Engineer: An arginine on one of the target's strands sits among hydrophobic and acidic residues at this site. The target is lysine N-acyltransferase MbtK from Pseudonocardiaceae: MRPPLSARVAHAEGADLDLIYRWMSHPHVAAYWEQAWTRSRWQTQLLDHLAGPRCLPMVVSDGDVPVAYVEVYRVELDRLAGFHPARPGDLGLHLAIGDQDRTGAGLGTRILRAVVAGLFAAEPRCTRILAEPDVGNTRSLHAFAAAGFTDHGEIQLPEKTAALLIRERG

The starting design is a 65-residue minibinder: MSDRPILNLSEADRALLAEAAEALEDDEDDPRRVAERYLELIFGFLSGRLTREDVRARIARLRRR

Predicted starting complex, target first:
């Protein structure tokens, strides 16, 4: 039996900062996130997330092993609300899996299912969780679909054409 | 399937957040505002901007009626 997945809010220093900095610099992640920033810039970004009301940066672990960086954001406070009518309580997700060798092994789907279940349990009034991956990010699209997200069309963001994906509660 | 919440919150913290949600529901007539006010509180608590004491103080103020 596999060890359970867990998630916690990321620290903006130490091992978490080093890990996120390294992961976001990997080519398979940077190709779609475009955030292969310096370590100090990543620290500033994480501090900004933690200080503000709009985004929770998180580290997901498989057992004791960190495997992914996840951002959970409030759609009401995000630019996405300008491209799709938001409902009160809508949450959004961004996911980066650090180990490229694991991206095809169903880890993304496992993480998404666990995060969705955890967010719906933590926020009873959230009825939808949204995602907007690049339409060219086939691995991400497959993982979201396998986790029960449905395709609600394309939206044009400044830096990408995104698939609007929605996971309804229930 | 997941056997535990992905956010590893203590039982005490889950109970505290549930109490805050009840207090917000009692204070606010608009369910849409309840949802957003609770998200602000949860994000503040999980990020560390709000301590347990801060959440308890908010609950107490809401229950003043």
């Amino acid at each position: 039996m596999r060890p359970p997945l867990s998630a916690r809010v990321a620290h903006a220093e130490g091992a978490d900062l080093d890990l996120i900095y390294r992961w976001m610099s990997h080519p398979h992640v940077a190709a779609y996130w475009e955030q292969a920033w310096t370590r100090s810039r990543w620290q500033t970004q994480l501090l900004d997330h933690l200080a503000g009301p709009r985004c929770l940066p998180m580290v997901v672990s498989d057992g004791d092993v960190p495997v992914a960086y996840v951002e959970v954001y409030r759609v009401e406070l995000d630019r996405l609300a300008g491209f799709h009518p938001a409902r009160p309580g809508d949450l959004g997700l961004h996911l980066a899996i650090g180990d490229q060798d694991r991206t095809g092994a169903g880890l993304g789907t496992r993480i998404l299912r666990a995060v969705v279940a955890g967010l719906f349990a933590a926020e009873p009034r959230c009825t939808r969780i949204l995602a907007e991956p690049d339409v060219g990010n086939t691995r991400s699209l497959h993982a979201f679909a396998a986790a029960g997200f449905t395709d609600h069309g394309e939206i044009q963001l400044p830096e990408k054409t995104a698939a609007l994906l929605i996971r309804e509660r229930g | 399937m997941s056997d535990r919440p992905i956010l590893n919150l203590s039982e005490a913290d889950r109970a505290l957040l549930a109490e805050a949600a009840e207090a917000l529901e009692d204070d606010e007539d608009d369910p849409r505002r309840v949802a957003e006010r609770y998200l602000e509180l949860i994000f503040g608590f999980l990020s560390g901007r709000l301590t347990r004491e801060d959440v308890r103080a908010r609950i107490a103020r809401l229950r003043r009626r």

How do they meet?

Analyst: All structures here are predicted, and every effect comes from a computed assessment of the interface, not a measurement. That arginine is target Arg74. The binder's second helix lies across it, with Glu36 forming a salt bridge, Leu39 alongside, and Phe43 nestled among target Leu56, Val72, Leu91 and their neighbours. Binder Glu25, on the first helix, pairs with target Arg125, while binder loops hydrogen-bond to the target's backbone through Ile6 and Arg49.

Engineer: What does A21L do?

Analyst: It is expected to help. Binder Ala21, on the first helix, has no stable contact, whereas leucine reaches target Pro124, probably covering some of its nonpolar ring. This mutant becomes the working design.

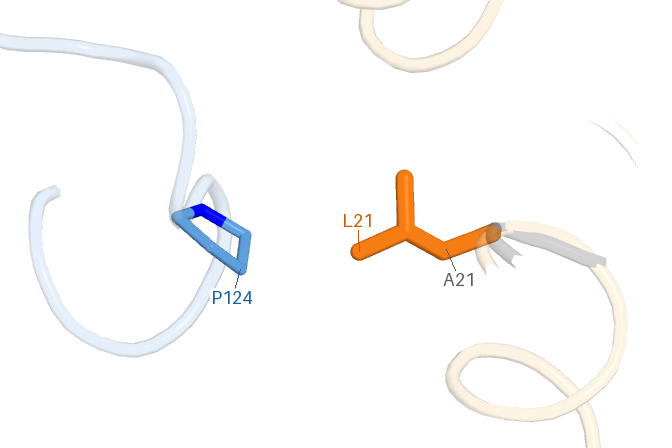
A21L beside target Pro124, with the old side chain gray, the new one orange and target residues blue. Here and below, any dashes link polar atoms that lie close in one sampled model; the text counts only contacts that most of the models share.

Engineer: And E40Q?

Analyst: That is predicted to weaken binding greatly. Binder Glu40, on the second helix, only grazes target Arg74, yet with glutamine the binder cannot be placed reliably. Since the size hardly changes, the negative charge probably matters.

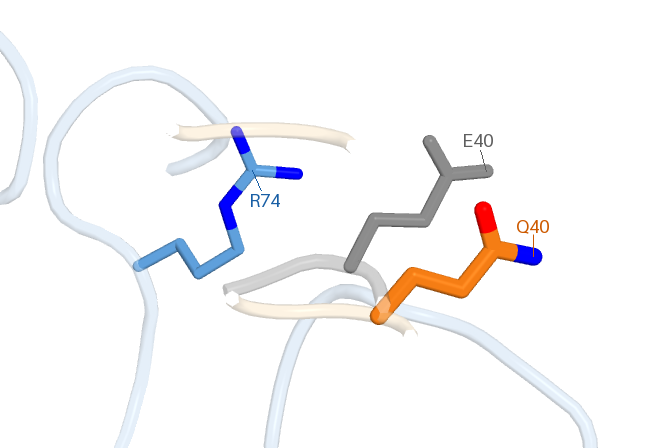
E40Q beside target Arg74.

Engineer: What about A35D+E40Y+F43M+R49G?

Analyst: These are expected to hurt badly, and no dependable binding arrangement emerges. The binder gives up the Glu40 charge, the Phe43 ring and the Arg49 side chain, and gains an acid where Ala35 meets target Pro88. No one mutation can take the blame.

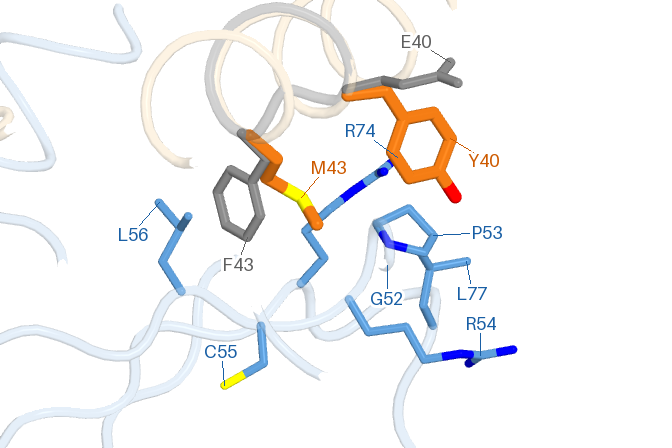
F43M+E40Y overlaid on the earlier design's pose, near target Leu56 and Arg74.

Engineer: How does I6N+L21M+E36Q+R49K fare?

Analyst: It is predicted to weaken binding sharply, leaving the binder's position uncertain. Binder Ile6 normally rests against target Ala114 and Val115, a surface unlikely to suit polar asparagine, but the other mutations may contribute too.

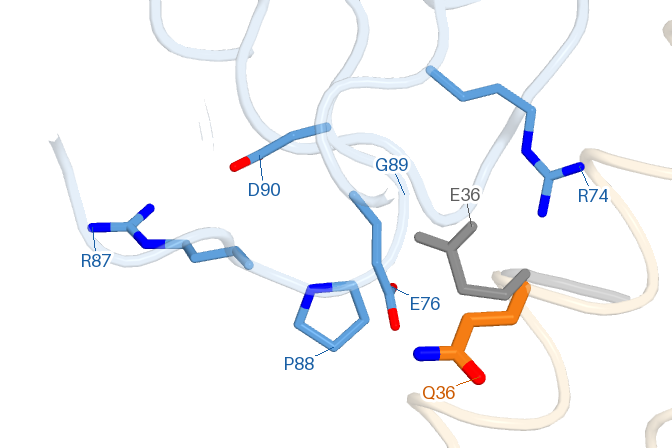
E36Q overlaid on the earlier design's pose, near target Arg74, Glu76 and Gly89.

Engineer: And L7P+A35R?

Analyst: The pair is expected to hurt a great deal. Binder Leu7 touches target Met58, and binder Ala35 sits against target Pro88. Proline could distort the loop and arginine could crowd the helix face, though the mutant complex is too uncertain to confirm either.

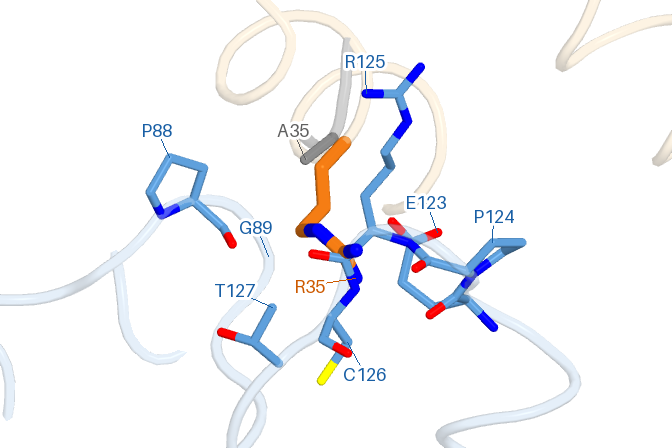
A35R overlaid on the earlier design's pose, near target Pro88 and Arg125.

Engineer: What comes of E40D+I42F?

Analyst: Together they are predicted to strengthen binding. Both second-helix positions previously just brush the target. Now binder Asp40 forms a salt bridge with target Arg74, and binder Phe42 leans on target Ala122. Elsewhere, binder Asn8 gains a backbone hydrogen bond to target Ala7, while binder Glu36 loses its bond to target Gly89. Either mutation could drive the gain, and both enter the working design.

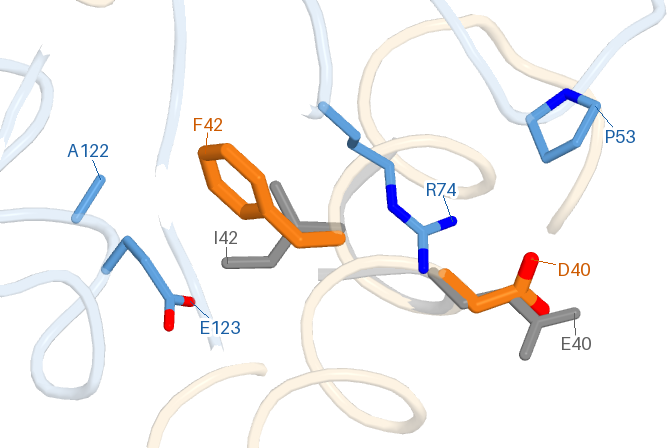
E40D+I42F with target Pro53, Arg74, Ala122 and Glu123.

Engineer: How about L7Q+D40H?

Analyst: This mutant is expected to hurt considerably. Binder His40 loses the salt bridge to target Arg74. In the loop, binder Gln7 trades hydrophobic contact with target Met58 for hydrogen bonds to the backbone of target Ala7 and Ala114, and binder Ile6 shifts off some of its partners. The new bonds apparently cannot offset the losses.

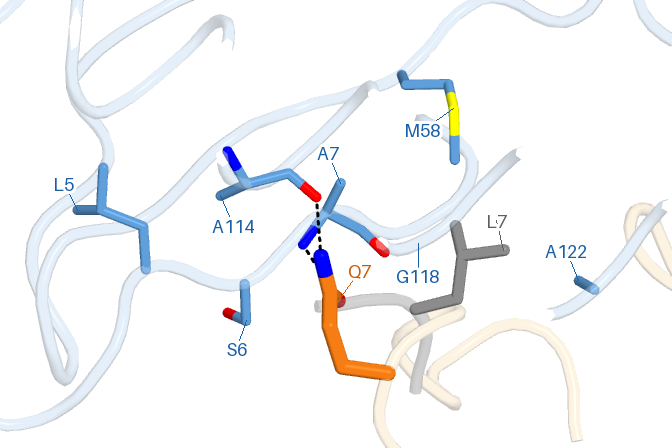
L7Q among target Ser6, Ala7, Met58 and Ala114.

Engineer: What happens with V34L+R49H?

Analyst: It is predicted to weaken binding markedly. Binder Leu34 presses closer to target Arg125 than valine does, but that arginine's salt bridge with binder Glu25 disappears. Binder His49 also loses the hydrogen bonds to the backbone of target Leu50 and Gly52, perhaps for lack of reach.

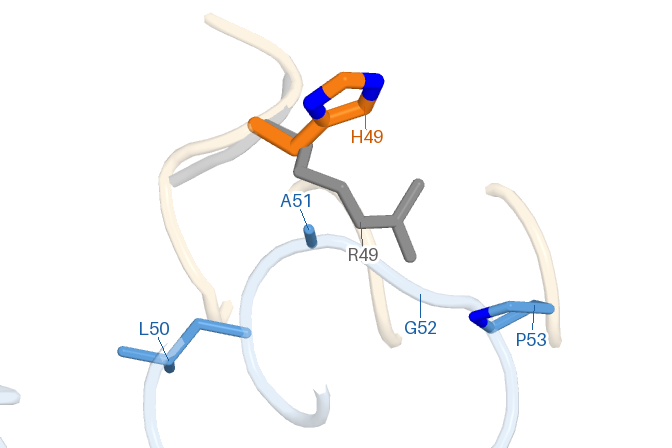
R49H beside target Leu50, Ala51, Gly52 and Pro53.

Engineer: And I6T+L21T+E25K+F43M?

Analyst: That set is expected to hurt severely, with no trustworthy placement of the binder. It reshapes the hydrophobic contacts of binder Ile6, Leu21 and Phe43 and puts a positive charge opposite target Arg125. These effects cannot be separated.

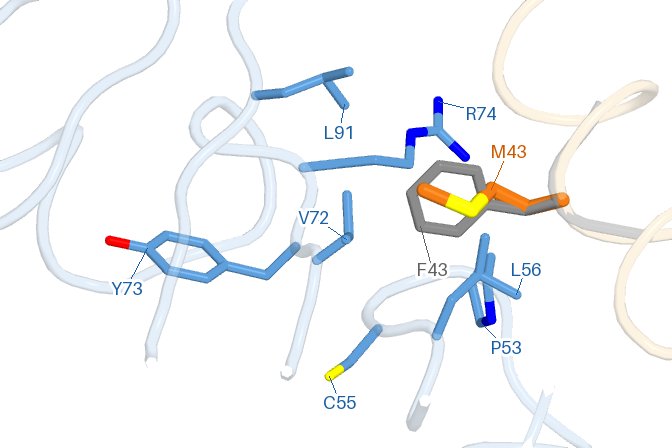
F43M overlaid on the earlier design's pose, among target Leu56, Val72, Arg74 and Leu91.

Engineer: What does E25Q do?

Analyst: The mutation is predicted to weaken binding. Binder Gln25 only skims target Arg125, where glutamate forms a salt bridge. With the shape nearly unchanged, this suggests that the charge pairing itself is useful.

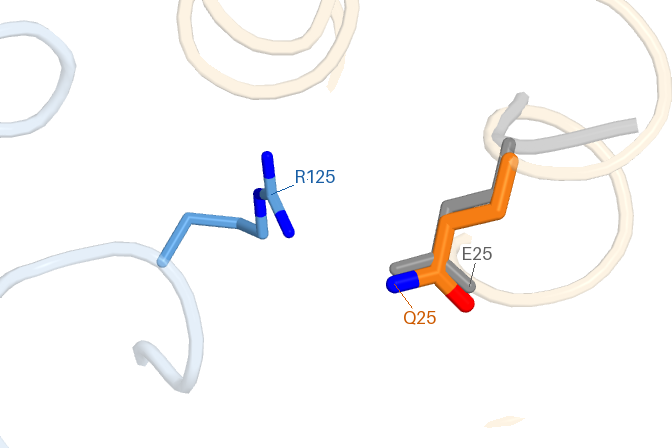
E25Q beside target Arg125.

Engineer: How does E25K+R32Q+E36M+Y38F compare?

Analyst: It is expected to hurt greatly, and its contacts cannot be read with confidence. Besides reversing the charge of binder Glu25, it removes the Tyr38 hydroxyl, the likely donor to the backbone of target Ala122, and changes the side chains facing target Pro88 and Glu76.

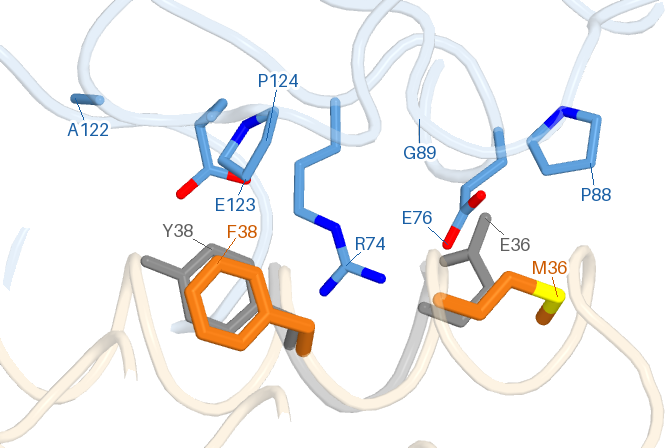
E36M+Y38F with target Arg74, Glu76, Ala122 and Glu123.

Engineer: And Y38K+D40A+L46A+S47D?

Analyst: These are predicted to weaken binding drastically, again without a reliable complex. Binder Asp40 and Tyr38 lose their acid and ring, Leu46 shrinks where it meets target Leu56, and a charge arrives beside nonpolar target Leu50. Any of these could matter.

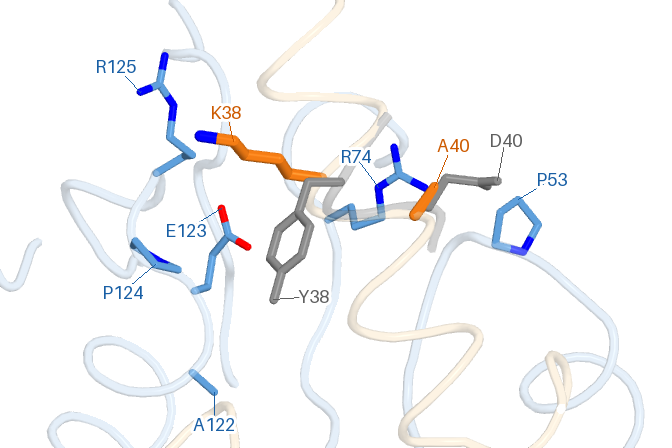
Y38K+D40A overlaid on the earlier design's pose, near target Arg74, Ala122 and Glu123.

Engineer: What about F42H?

Analyst: It is expected to hurt substantially. Binder His42 still touches target Ala122 and even hydrogen-bonds to target Glu123, while binder Arg49 loses its bond to target Leu50. The contacts hardly explain so large an effect. Possibly, taking a polar ring out of water costs more than the new bond returns.

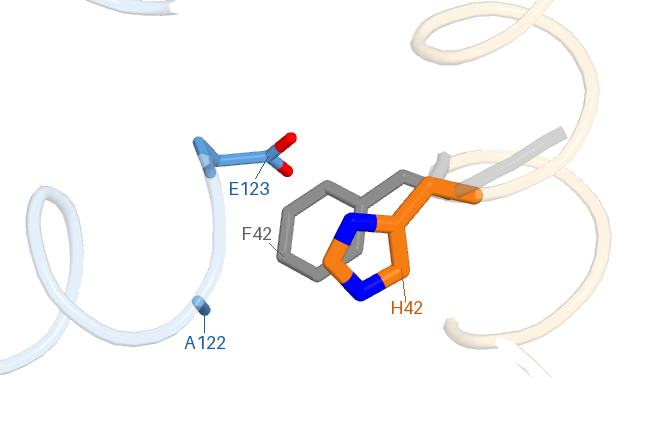
F42H beside target Ala122 and Glu123.

Engineer: What does D26R+E28D+L39Q+S47A give?

Analyst: The combination is predicted to strengthen binding. Binder Gln39 gives up leucine's contacts with target Leu91 and Glu123 but hydrogen-bonds to target Arg74 and the backbone of target Gly89. An amide plausibly suits these polar neighbours, though its contribution is not isolated. Binder Ala47 sits more loosely against target Leu50, binder positions 26 and 28 make no lasting contact, and binder Tyr38 now reaches target Pro124. The working design takes all four mutations.

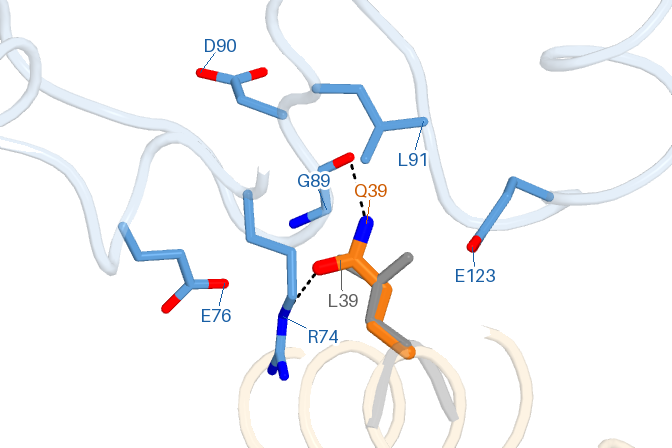
L39Q among target Arg74, Gly89, Leu91 and Glu123.

Engineer: And R32Y+F43L?

Analyst: That is expected to hurt. Binder Tyr32 keeps arginine's contact with target Pro88, but binder Leu43 retains only target Leu56 and Arg74 from phenylalanine's broad pocket. Underfilling that pocket seems the likelier cause.

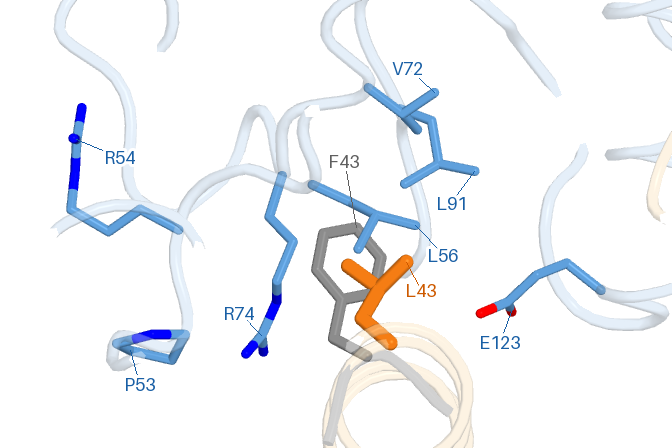
F43L among target Leu56, Val72, Arg74 and Leu91.

Engineer: How does L21Q+Q39E fare?

Analyst: The pair is predicted to weaken binding steeply. Binder Gln21 loses leucine's contact with target Pro124. Binder Glu39 loses the amide's hydrogen bonds and sits close to the like charge of target Glu123. Being near target Arg74 apparently does not guarantee that an acid will fit.

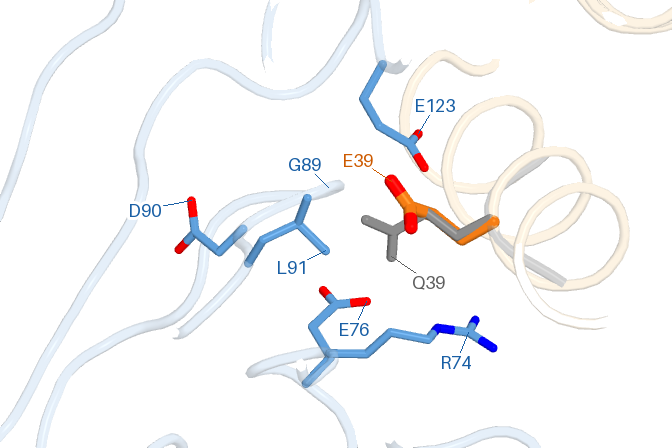
Q39E among target Arg74, Gly89 and Glu123.

Engineer: What about P5A+E25R+E36A+F42H?

Analyst: These are expected to hurt heavily. Binder Arg25 faces target Arg125 with a like charge in place of a salt bridge, and binder His42 is already unfavorable alone. Binder Ala36 keeps the backbone hydrogen bond to target Arg74, while binder position 5 stays marginal.

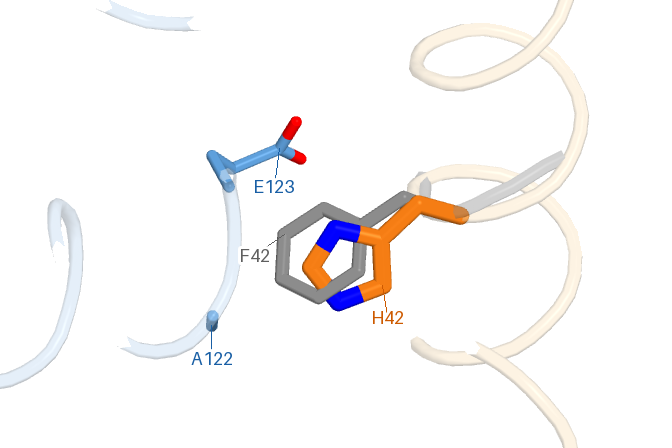
F42H with target Ala122 and Glu123.

Engineer: And N8D+F42Q?

Analyst: This mutant is predicted to weaken binding. Binder Asp8 gains a backbone hydrogen bond with target Ala7, and binder Gln42 swaps the ring's packing for a bond to the backbone of target Ala122. Binder Tyr38 loses its own bond there, and binder Leu7 leaves target Met58. Hydrogen bonding again seems a poor substitute for nonpolar contact at position 42.

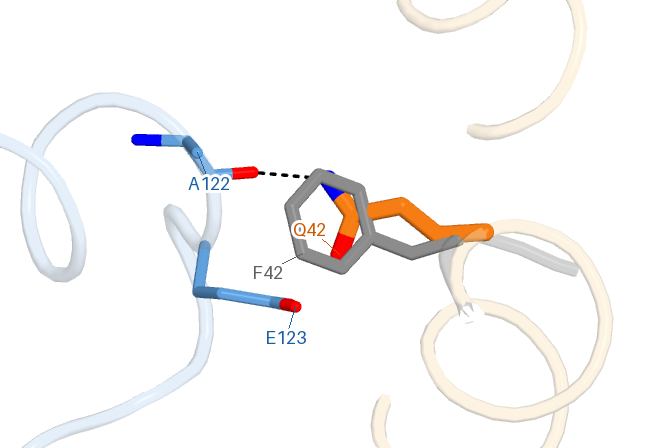
F42Q beside target Ala122 and Glu123.

Engineer: What does D3V+N8D+E36R+F42M do?

Analyst: It is expected to leave binding about the same, so the working design stays. Binder Arg36 turns a like-charge encounter with target Glu76 into a salt bridge but loses the backbone bond to target Arg74. Binder Met42 preserves the ring's contacts, Val3 reaches target Ala117 and Asp8 bonds to target Ala7, while binder Phe43 loses target Val72. Gains and losses may cancel.

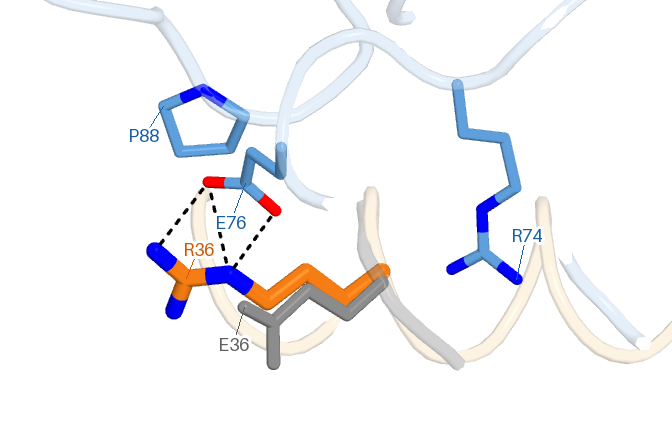
E36R with target Arg74, Glu76 and Pro88.

Engineer: Which design comes out best?

Analyst: The one carrying A21L+D26R+E28D+L39Q+E40D+I42F+S47A, which has a confidently modelled interface and is predicted to bind far better than the start: MSDRPILNLSEADRALLAEALEALERDDDDPRRVAERYQDLFFGFLAGRLTREDVRARIARLRRR

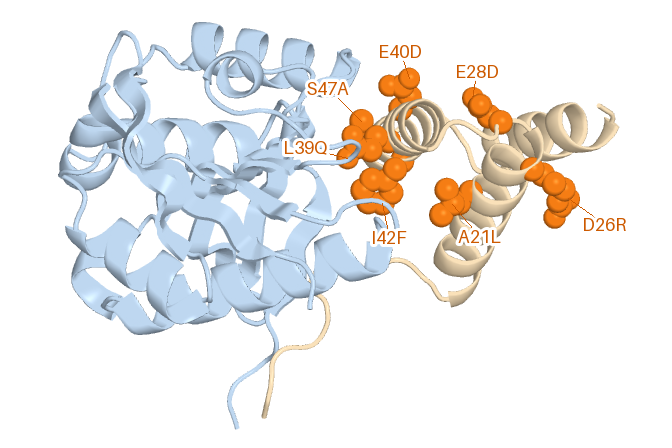
The whole final complex, with the target pale blue, the binder pale orange and side chains that differ from the start as orange spheres.

Engineer: So what does this target want from a binder?

Analyst: The predictions favor a helix that surrounds target Arg74 with an acid at binder position 40, a neutral amide at 39 and a pocket-filling phenylalanine at 43. Along the target loop from Ala122 to Arg125, they favor binder Leu21, an acid at 25 and a nonpolar side chain at 42, namely phenylalanine or possibly methionine.

They also favor keeping the binder's hydrophobic Ile6 and Leu7, small Ala35, and hydrogen-bonding Tyr38 and Arg49, although that evidence, like that for positions 39 and 43, comes from combined mutations. Binder position 36 appears more flexible. The changes to avoid are neutralizing 40 or 25, putting a positive charge opposite target Arg125 or an acid at 39, shrinking 43, and trading nonpolar contact at 7 or 42 for hydrogen bonds.